Reading a nanobody interface on a DUF4258 protein

The nanobody covers a mostly helical surface of its target, a DUF4258 domain-containing protein from Erysipelotrichales. Charged and hydrophobic side chains share this surface, which extends onto neighbouring loops and strands.

Target sequence: MDLTSKVKEIRKFAKFGLVQFSKHCHERGLERGLSQLMILDMLTDNNNTIAQYKEHYKGANHPSYVILAKCHQNKKYYHIVIYEEVSALGGRKFSVSTVYQPSQNYFSHNGRYLKKKKDRLTTAHH

Starting nanobody: QVKLEESGGGLVQAGGSLRLSCAASGRTVSSYDFGWFRQTPGKERELVAAISSSGSDTHYADSVKGRFTISRDNAKSTVYLQMNSLKPEDTAVYYCAAFNYRKLTKYWGPGTQVTVSS

Predicted structure:
């Protein structure tokens, strides 16, 4: 499955309100002034892209996606990290684990493209 | 408020078919998206199929694609799940749900048992 199809699937789940939120995401959203509805609205945007994909996290076989999305209320770009779980019966569940503004050190084009190592900024105090 | 009641569950042999119905009542039922979920003991509910308020967008779990069809009749305020080529692993309680994501609201029916014998 290509990443374009995965973005569309995640958007479809968000449109149905079926994306789940972790406790970590709730706490980080509150720190950044982002409500659950604001994050869901961001996930429904047709312009979303996947900035990063990982096949699985150590100790777990759960694909994760970093979605680049724009918040319409404040016009800022965010990275929304989503985990995918597939049950033995083929049921699919998407969960938001965290939301943050993209790192300018690691990403270009408002968070769309991971920079090559030679182009990355030195870790700086921000 | 939206109230949902499922029907059409029961016992069926593998390879057989069942049609589930979800009768919906309440204000603005036609503006809601609907889904069918299923649950086995000790596990969380999982999405089986979903349909948009207009009926134009659908989604299916991989395990049911090509075998199950979700549909809706807005004039009758009813959502259907046609289940063909049933397998023992389809055995579960099936729940109808109505969604409005902008209100972050979900309404659930009490569920209907589907049992597929081998």
């Amino acid at each position: 499955m290509d990443l374009t199809s995965k973005v569309k699937e995640i958007r479809k789940f968000a449109k149905f309100g079926l994306v789940q939120f972790s406790k970590h995401c709730h706490e980080r959203g509150l720190e950044r002034g982002l409500s659950q509805l604001m994050i869901l609205d961001m996930l429904t945007d047709n312009n979303n892209t996947i900035a990063q994909y990982k096949e699985h996290y150590k100790g777990a076989n759960h694909p994760s996606y970093v979605i680049l999305a724009k918040c319409h209320q404040n016009k800022k770009y965010y990275h929304i990290v989503i985990y995918e779980e597939v049950s033995a019966l083929g049921g699919r569940k998407f969960s938001v684990s965290t939301v943050y503004q993209p790192s300018q050190n690691y990403f270009s084009h408002n968070g769309r493209y991971l920079k090559k190592k030679k182009d990355r900024l030195t870790t700086a105090h921000h | 408020q939206v109230k949902l009641e499922e029907s059409g569950g029961g016992l069926v042999q593998a390879g057989g078919s069942l049609r589930l119905s979800c009768a919906a009542s309440g204000r603005t039922v036609s503006s809601y998206d609907f889904g069918w979920f299923r649950q086995t003991p000790g596990k969380e509910r999982e999405l089986v199929a979903a349909i948009s308020s207009s009926g134009s967008d659908t989604h299916y779990a991989d395990s049911v694609k090509g075998r199950f069809t979700i549909s809706r009749d807005n004039a009758k305020s009813t959502v259907y799940l046609q289940m063909n080529s049933l397998k023992p692993e389809d055995t579960a309680v099936y729940y109808c749900a109505a969604f409005n994501y902008r209100k972050l609201t979900k309404y659930w029916g009490p569920g209907t048992q589907v049992t597929v014998s081998s």

Numbering runs sequentially along each chain, without an antibody scheme. At the start, the binder's CDR1 and CDR2 loops lie along target E9, K12, F13 and F16, CDR3 reaches target K15 and the stretch from L37 to T44, and the framework meets target L18 and the region from S87 to K93. All structures and outcomes come from comparing computed predictions, and none is measured.

1. Would ordering F99V+L104R give a better binder than the starting design? Result: Yes, a better one is predicted. In CDR3, the smaller V99 rests against target F16, whereas F99 met L18, and R104 gives up the leucine's contact with target L37. The binder shifts, bringing framework F37 onto target F16 too. A snugger fit around that ring may explain the gain. Both mutations are carried forward.

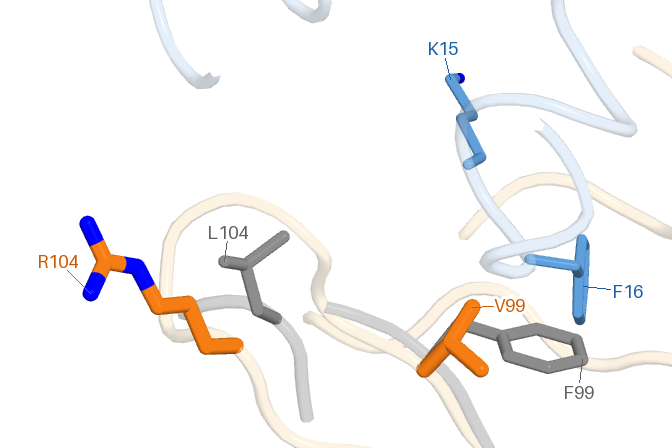
F99V+L104R near target K15 and F16, with the old binder laid onto the new pose, old side chains gray, new ones orange and target residues blue. These views use one predicted model apiece and draw its polar contacts as dashes; some don't hold up in repeat predictions, and the text doesn't count them.

2. Does D33L+V99G damage binding? Result: It does; predicted binding suffers badly. In the best design so far, CDR1 D33 forms a salt bridge with target K15, and both D33 and V99 touch target F16. The mutant cannot be placed reliably, perhaps because leucine lacks the charge and glycine offers no side chain.

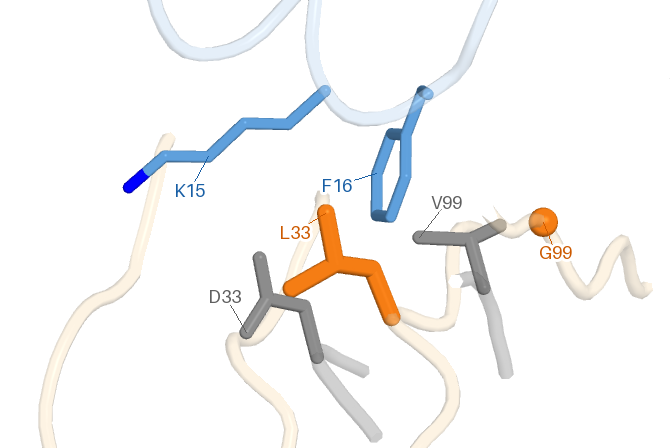
D33L+V99G beside target K15 and F16.

3. Does V99A+R102K gain or lose affinity? Result: Neither; modelled affinity is about the same. A99 still reaches target F16, while K102 only grazes target D41, the arginine's former salt-bridge partner. That bridge seems dispensable here. Neither mutation is kept.

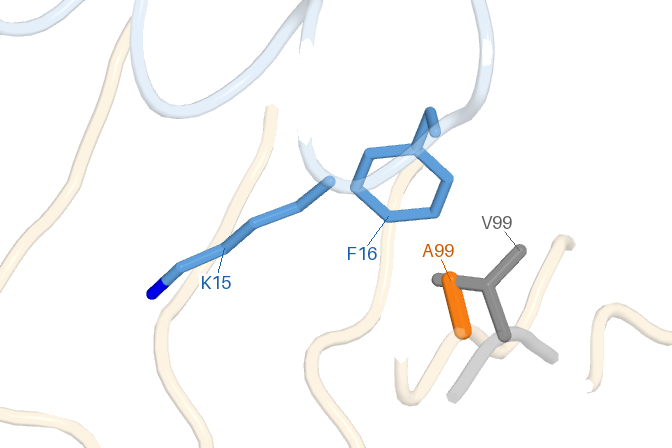
V99A beside target K15 and F16.

4. Does D57F+R102S bind better or worse than the best design so far? Result: Much worse, by prediction. Salt bridges from CDR2 D57 to target K12 and from CDR3 R102 to target D41 become impossible, and no dependable complex emerges. Mutant 3 tolerates weakening the latter, so suspicion falls on D57F, though it is not tested alone.

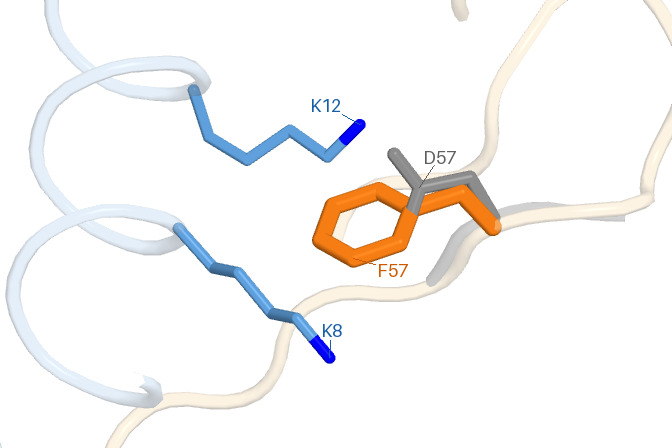
D57F near target K8 and K12, laid onto the earlier pose.

5. Which direction does binding move with D33Q+Y101F? Result: Sharply downward in the prediction. Binder Y101 lies against target K15, L37, L40 and T44 and hydrogen-bonds to D41 and T44. Phenylalanine lacks its hydroxyl, and glutamine lacks the charge that D33 offers target K15. Either loss could explain why the mutant's placement is uncertain.

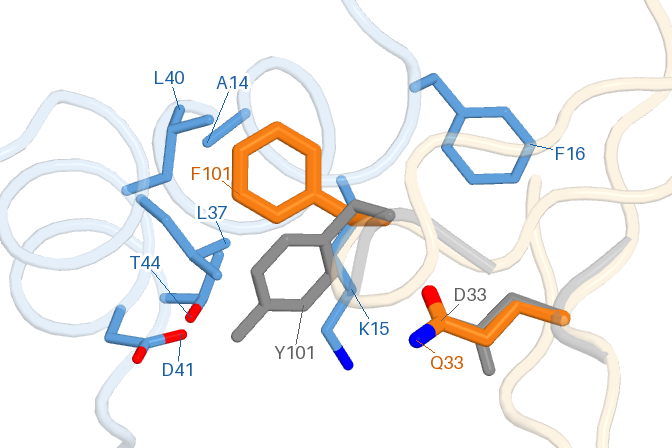
D33Q+Y101F near target K15, F16, D41 and T44, laid onto the earlier pose.

6. Is binding impaired by G35M+D57N+H59W+Y101W? Result: Yes, it is predicted to be severely impaired. Binder D57 loses its charge beside target K12, while bulk is added at G35 near target F16, at H59 against target E9 and K12, and at Y101. With no trustworthy structure, crowding and charge loss cannot be told apart.

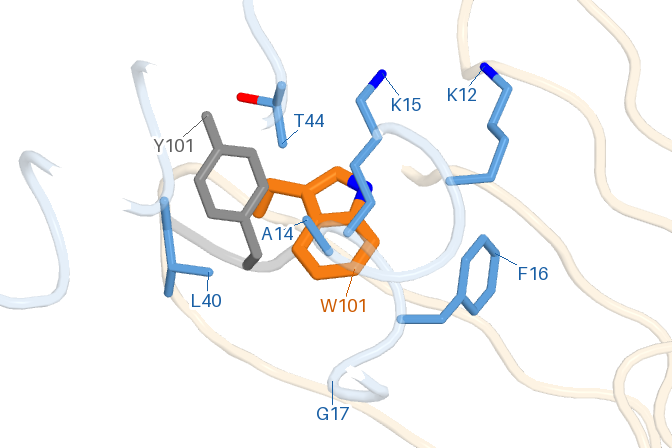
Y101W near target K15, L40 and T44, laid onto the earlier pose.

7. Would ordering D33W+V99M give a better binder? Result: No, a worse one is expected. W33 lies against target K15 and F16 but cannot form the aspartate's salt bridge, and M99 only brushes target F16 and L18. The binder shifts and its F37 leaves target F16. Larger side chains apparently do not buy closer packing here.

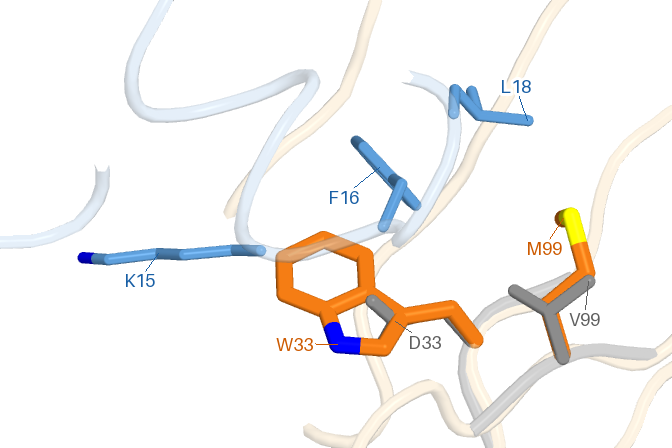
D33W+V99M near target K15, F16 and L18, with the old binder laid onto the new pose.

8. Does S31T+K106M damage binding? Result: It doesn't; computed binding improves. CDR3 position 106 trades a hydrogen bond to the backbone of target F16 for packing against that residue, which suits a flexible, nonpolar methionine. Binder R104 takes over from R102 in pairing with target D41, and framework E44 pairs with target K93. CDR1 position 31 makes no lasting contact either way, so K106M is the likelier contributor. Both are kept.

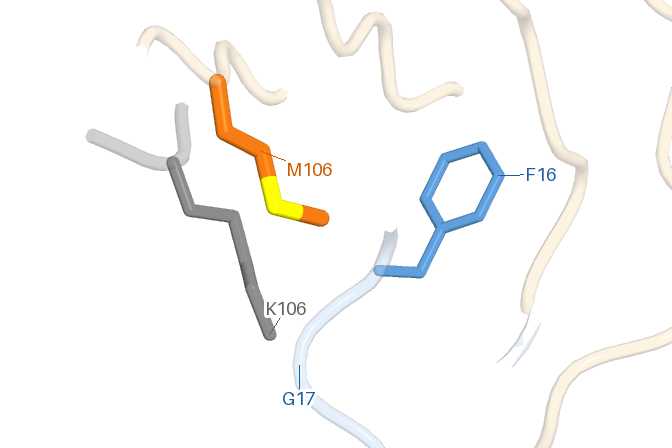
K106M beside target F16 and G17.

9. Does F34N+G35E+H59W+Y101V gain or lose affinity? Result: It loses a great deal of predicted affinity. CDR1 positions 34 and 35 become polar at the edge of target F16, H59 grows beside target E9 and K12, and valine cannot reproduce the side-chain hydrogen bonding of Y101 to target D41. Any of these might explain the lack of a settled complex.

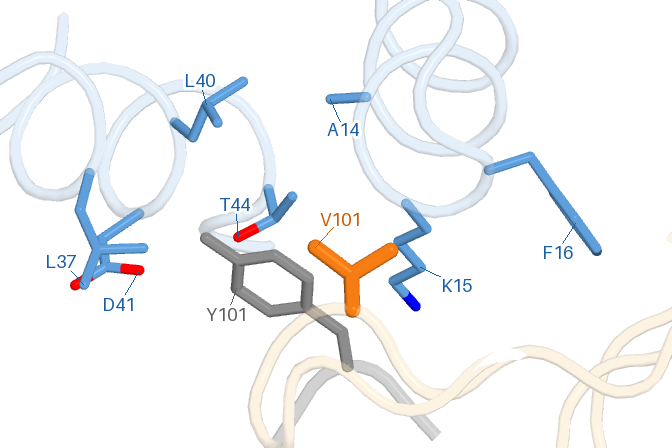
Y101V near target K15, L40, D41 and T44, laid onto the earlier pose.

10. Does S52D+S53W+S54D+R104K bind better or worse than the best design so far? Result: Better; modelled binding improves. In CDR2, D52 forms a salt bridge with target K12 where serine had no steady partner, while W53 and D54 make no lasting contact. K104 keeps the bridge to target D41 but loses contact with L37. The new charge pair is the most plausible cause, and all four mutations are carried forward.

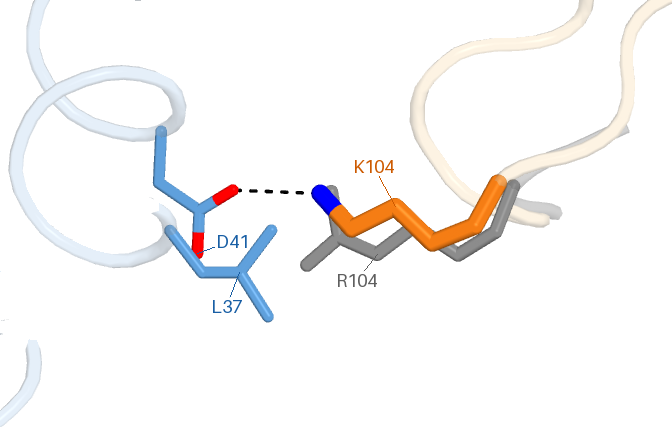
R104K beside target L37 and D41.

11. Which direction does binding move with T58L+H59K? Result: Steeply downward, as modelled. CDR2 position 58 remains marginal to target K12. K59 gains a salt bridge with target E9 but lacks the histidine's contact with target F13, and binder D33 slips off target F16. The added charge pair apparently cannot make up for the lost aromatic contacts.

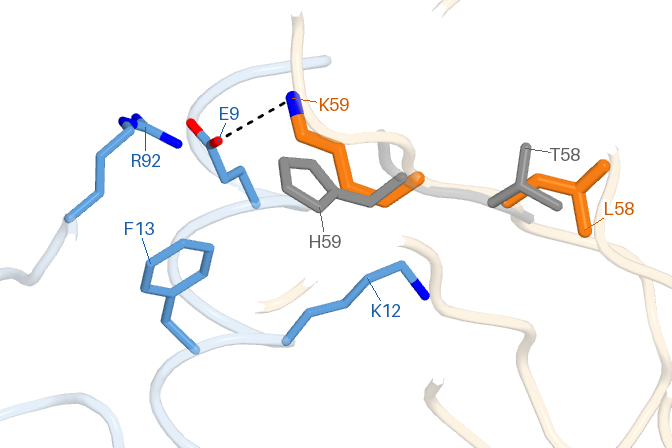
T58L+H59K near target E9, K12, F13 and R92.

12. Is binding impaired by A50V+D57K? Result: Yes, heavily, according to the prediction. Lysine puts a positive charge where D57 paired with target K12, and valine adds bulk close to target K12 and F16. Repulsion is a reasonable guess, although no reliable structure confirms it.

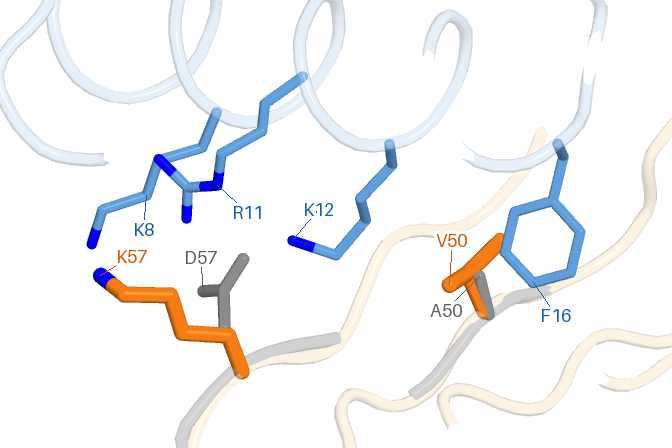
A50V+D57K near target K8, K12 and F16, laid onto the earlier pose.

13. Would ordering D33K+Y101R give a better binder? Result: No, a far worse one is predicted. D33 and Y101 both contact target K15, so the mutant brings positive charges toward a lysine while giving up a salt bridge and the tyrosine ring. This may be why it finds no convincing position.

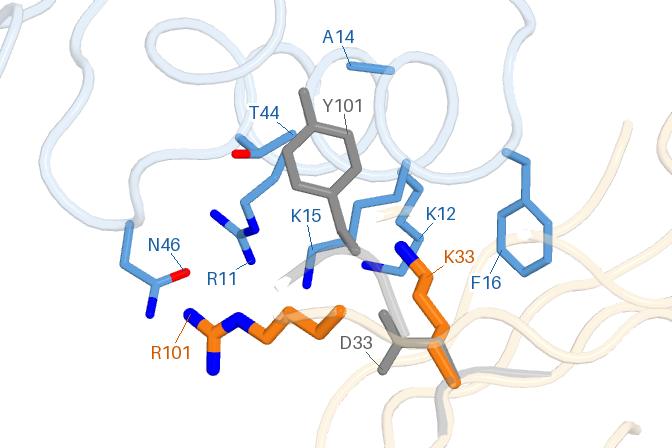
D33K+Y101R near target K15, F16 and T44, laid onto the earlier pose.

14. Does D57Y+T58V damage binding? Result: It does; computed binding suffers greatly. Y57 lies along target K8 and K12 without the aspartate's salt bridge, V58 has no steady contact, and binder H59 leaves target K12 and F13. Although binder D33 picks up a bridge to target K12, the result suggests that packing cannot replace the charge at 57.

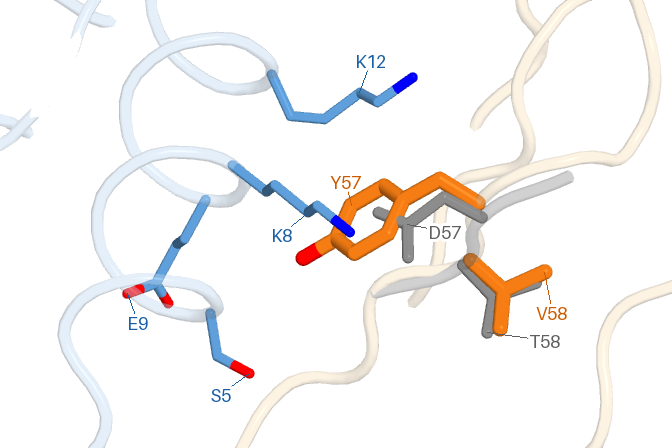
D57Y+T58V near target K8, E9 and K12.

15. Does F34I+D52N gain or lose affinity? Result: It loses much of its predicted affinity. Position 34 only skims target F16 either way. N52, similar in shape to aspartate but neutral, loses the bridge to target K12, which points to the value of that charge. Binder F37 and H59 also lose target L18 and F13, respectively.

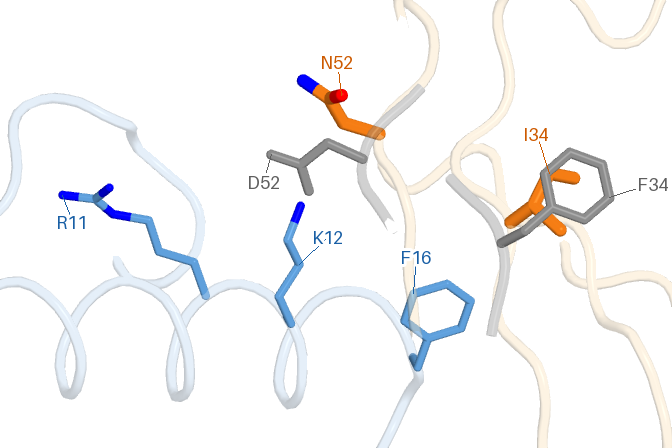
F34I+D52N near target R11, K12 and F16.

16. Does D57Y+T58F+A97R+V99M bind better or worse than the best design so far? Result: Far worse; expected binding drops. The mutant gives up the D57 bridge to target K12 and enlarges position 58, along with CDR3 positions 97 and 99 beside target F16. Its placement is too uncertain to single out a cause.

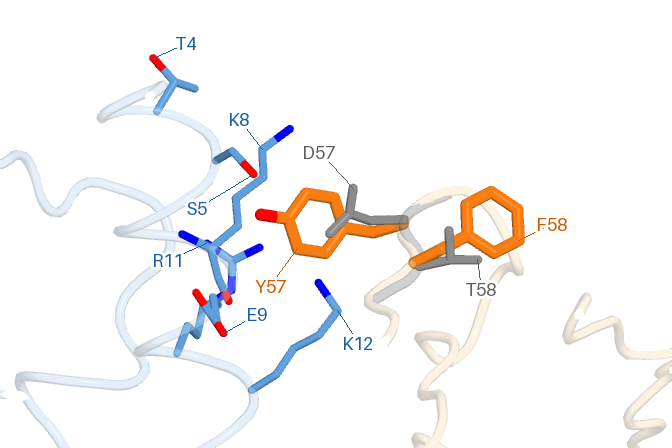
D57Y+T58F near target K8, E9 and K12, laid onto the earlier pose.

17. Which direction does binding move with D33E+V99Y? Result: Far downward in the calculation. Glutamate keeps the charge that D33 presents to target K15 but is longer, and tyrosine is much bulkier than the valine nestled against target K15 and F16. No credible complex is found, possibly because of crowding.

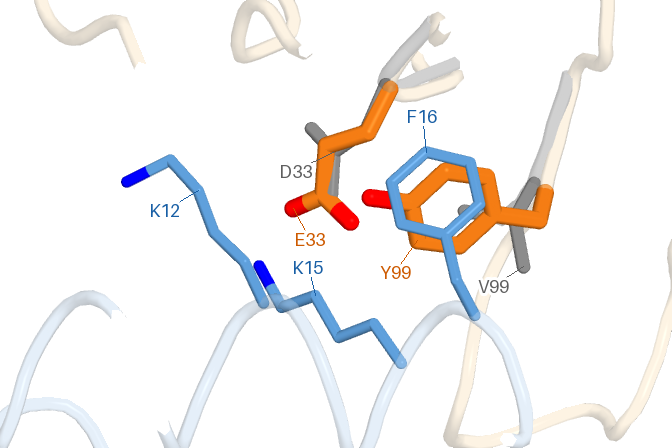
D33E+V99Y near target K12, K15 and F16, laid onto the earlier pose.

18. Is binding impaired by D52Y+T58Q+Y101N+M106D? Result: Yes, predicted binding is greatly impaired. Besides altering the peripheral T58, the mutant removes an acid facing target K12, removes the ring against target K15 and L40, and puts a charge where M106 meets target F16. The binding geometry is unresolved, and each change could contribute.

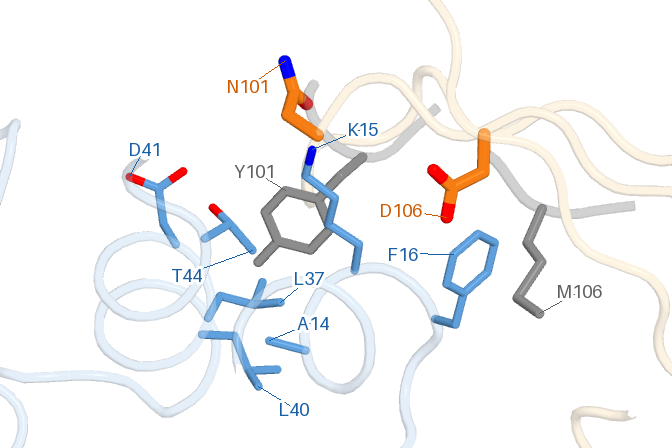
Y101N+M106D near target K15, F16, L40 and D41.

The best design overall is mutant 10, which carries S31T+S52D+S53W+S54D+F99V+L104K+K106M relative to the start. It is predicted to bind far better than the starting nanobody, with moderate confidence in the modelled interface.

Final sequence: QVKLEESGGGLVQAGGSLRLSCAASGRTVSTYDFGWFRQTPGKERELVAAIDWDGSDTHYADSVKGRFTISRDNAKSTVYLQMNSLKPEDTAVYYCAAVNYRKKTMYWGPGTQVTVSS

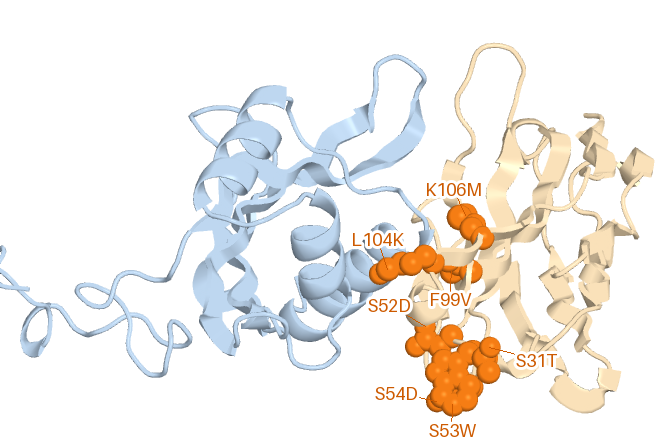
The whole final complex, with the target pale blue, the binder pale orange and side chains that differ from the start as orange spheres.

The predictions favor aspartates facing the target's lysines: binder D52 and D57 for K12, and D33 for K15. Around target F16, they favor a compact nonpolar residue at binder position 99, valine or alanine, and methionine at 106. Target D41 is met by hydrogen bonds from binder Y101, which also lies against target K15, L40 and T44, and by a positive side chain at 104. Binder H59 covers target E9, K12 and F13. The unmutated framework completes the interface, with F37 and L47 on the target's F13, F16 and L18 patch and E44 at target S87, L89 and K93.

The predictions disfavor neutralizing or reversing those aspartates, replacing H59 or Y101, and putting glycine or a bulky residue at 99. Every mutant combines several mutations, so these preferences for individual positions remain inferences.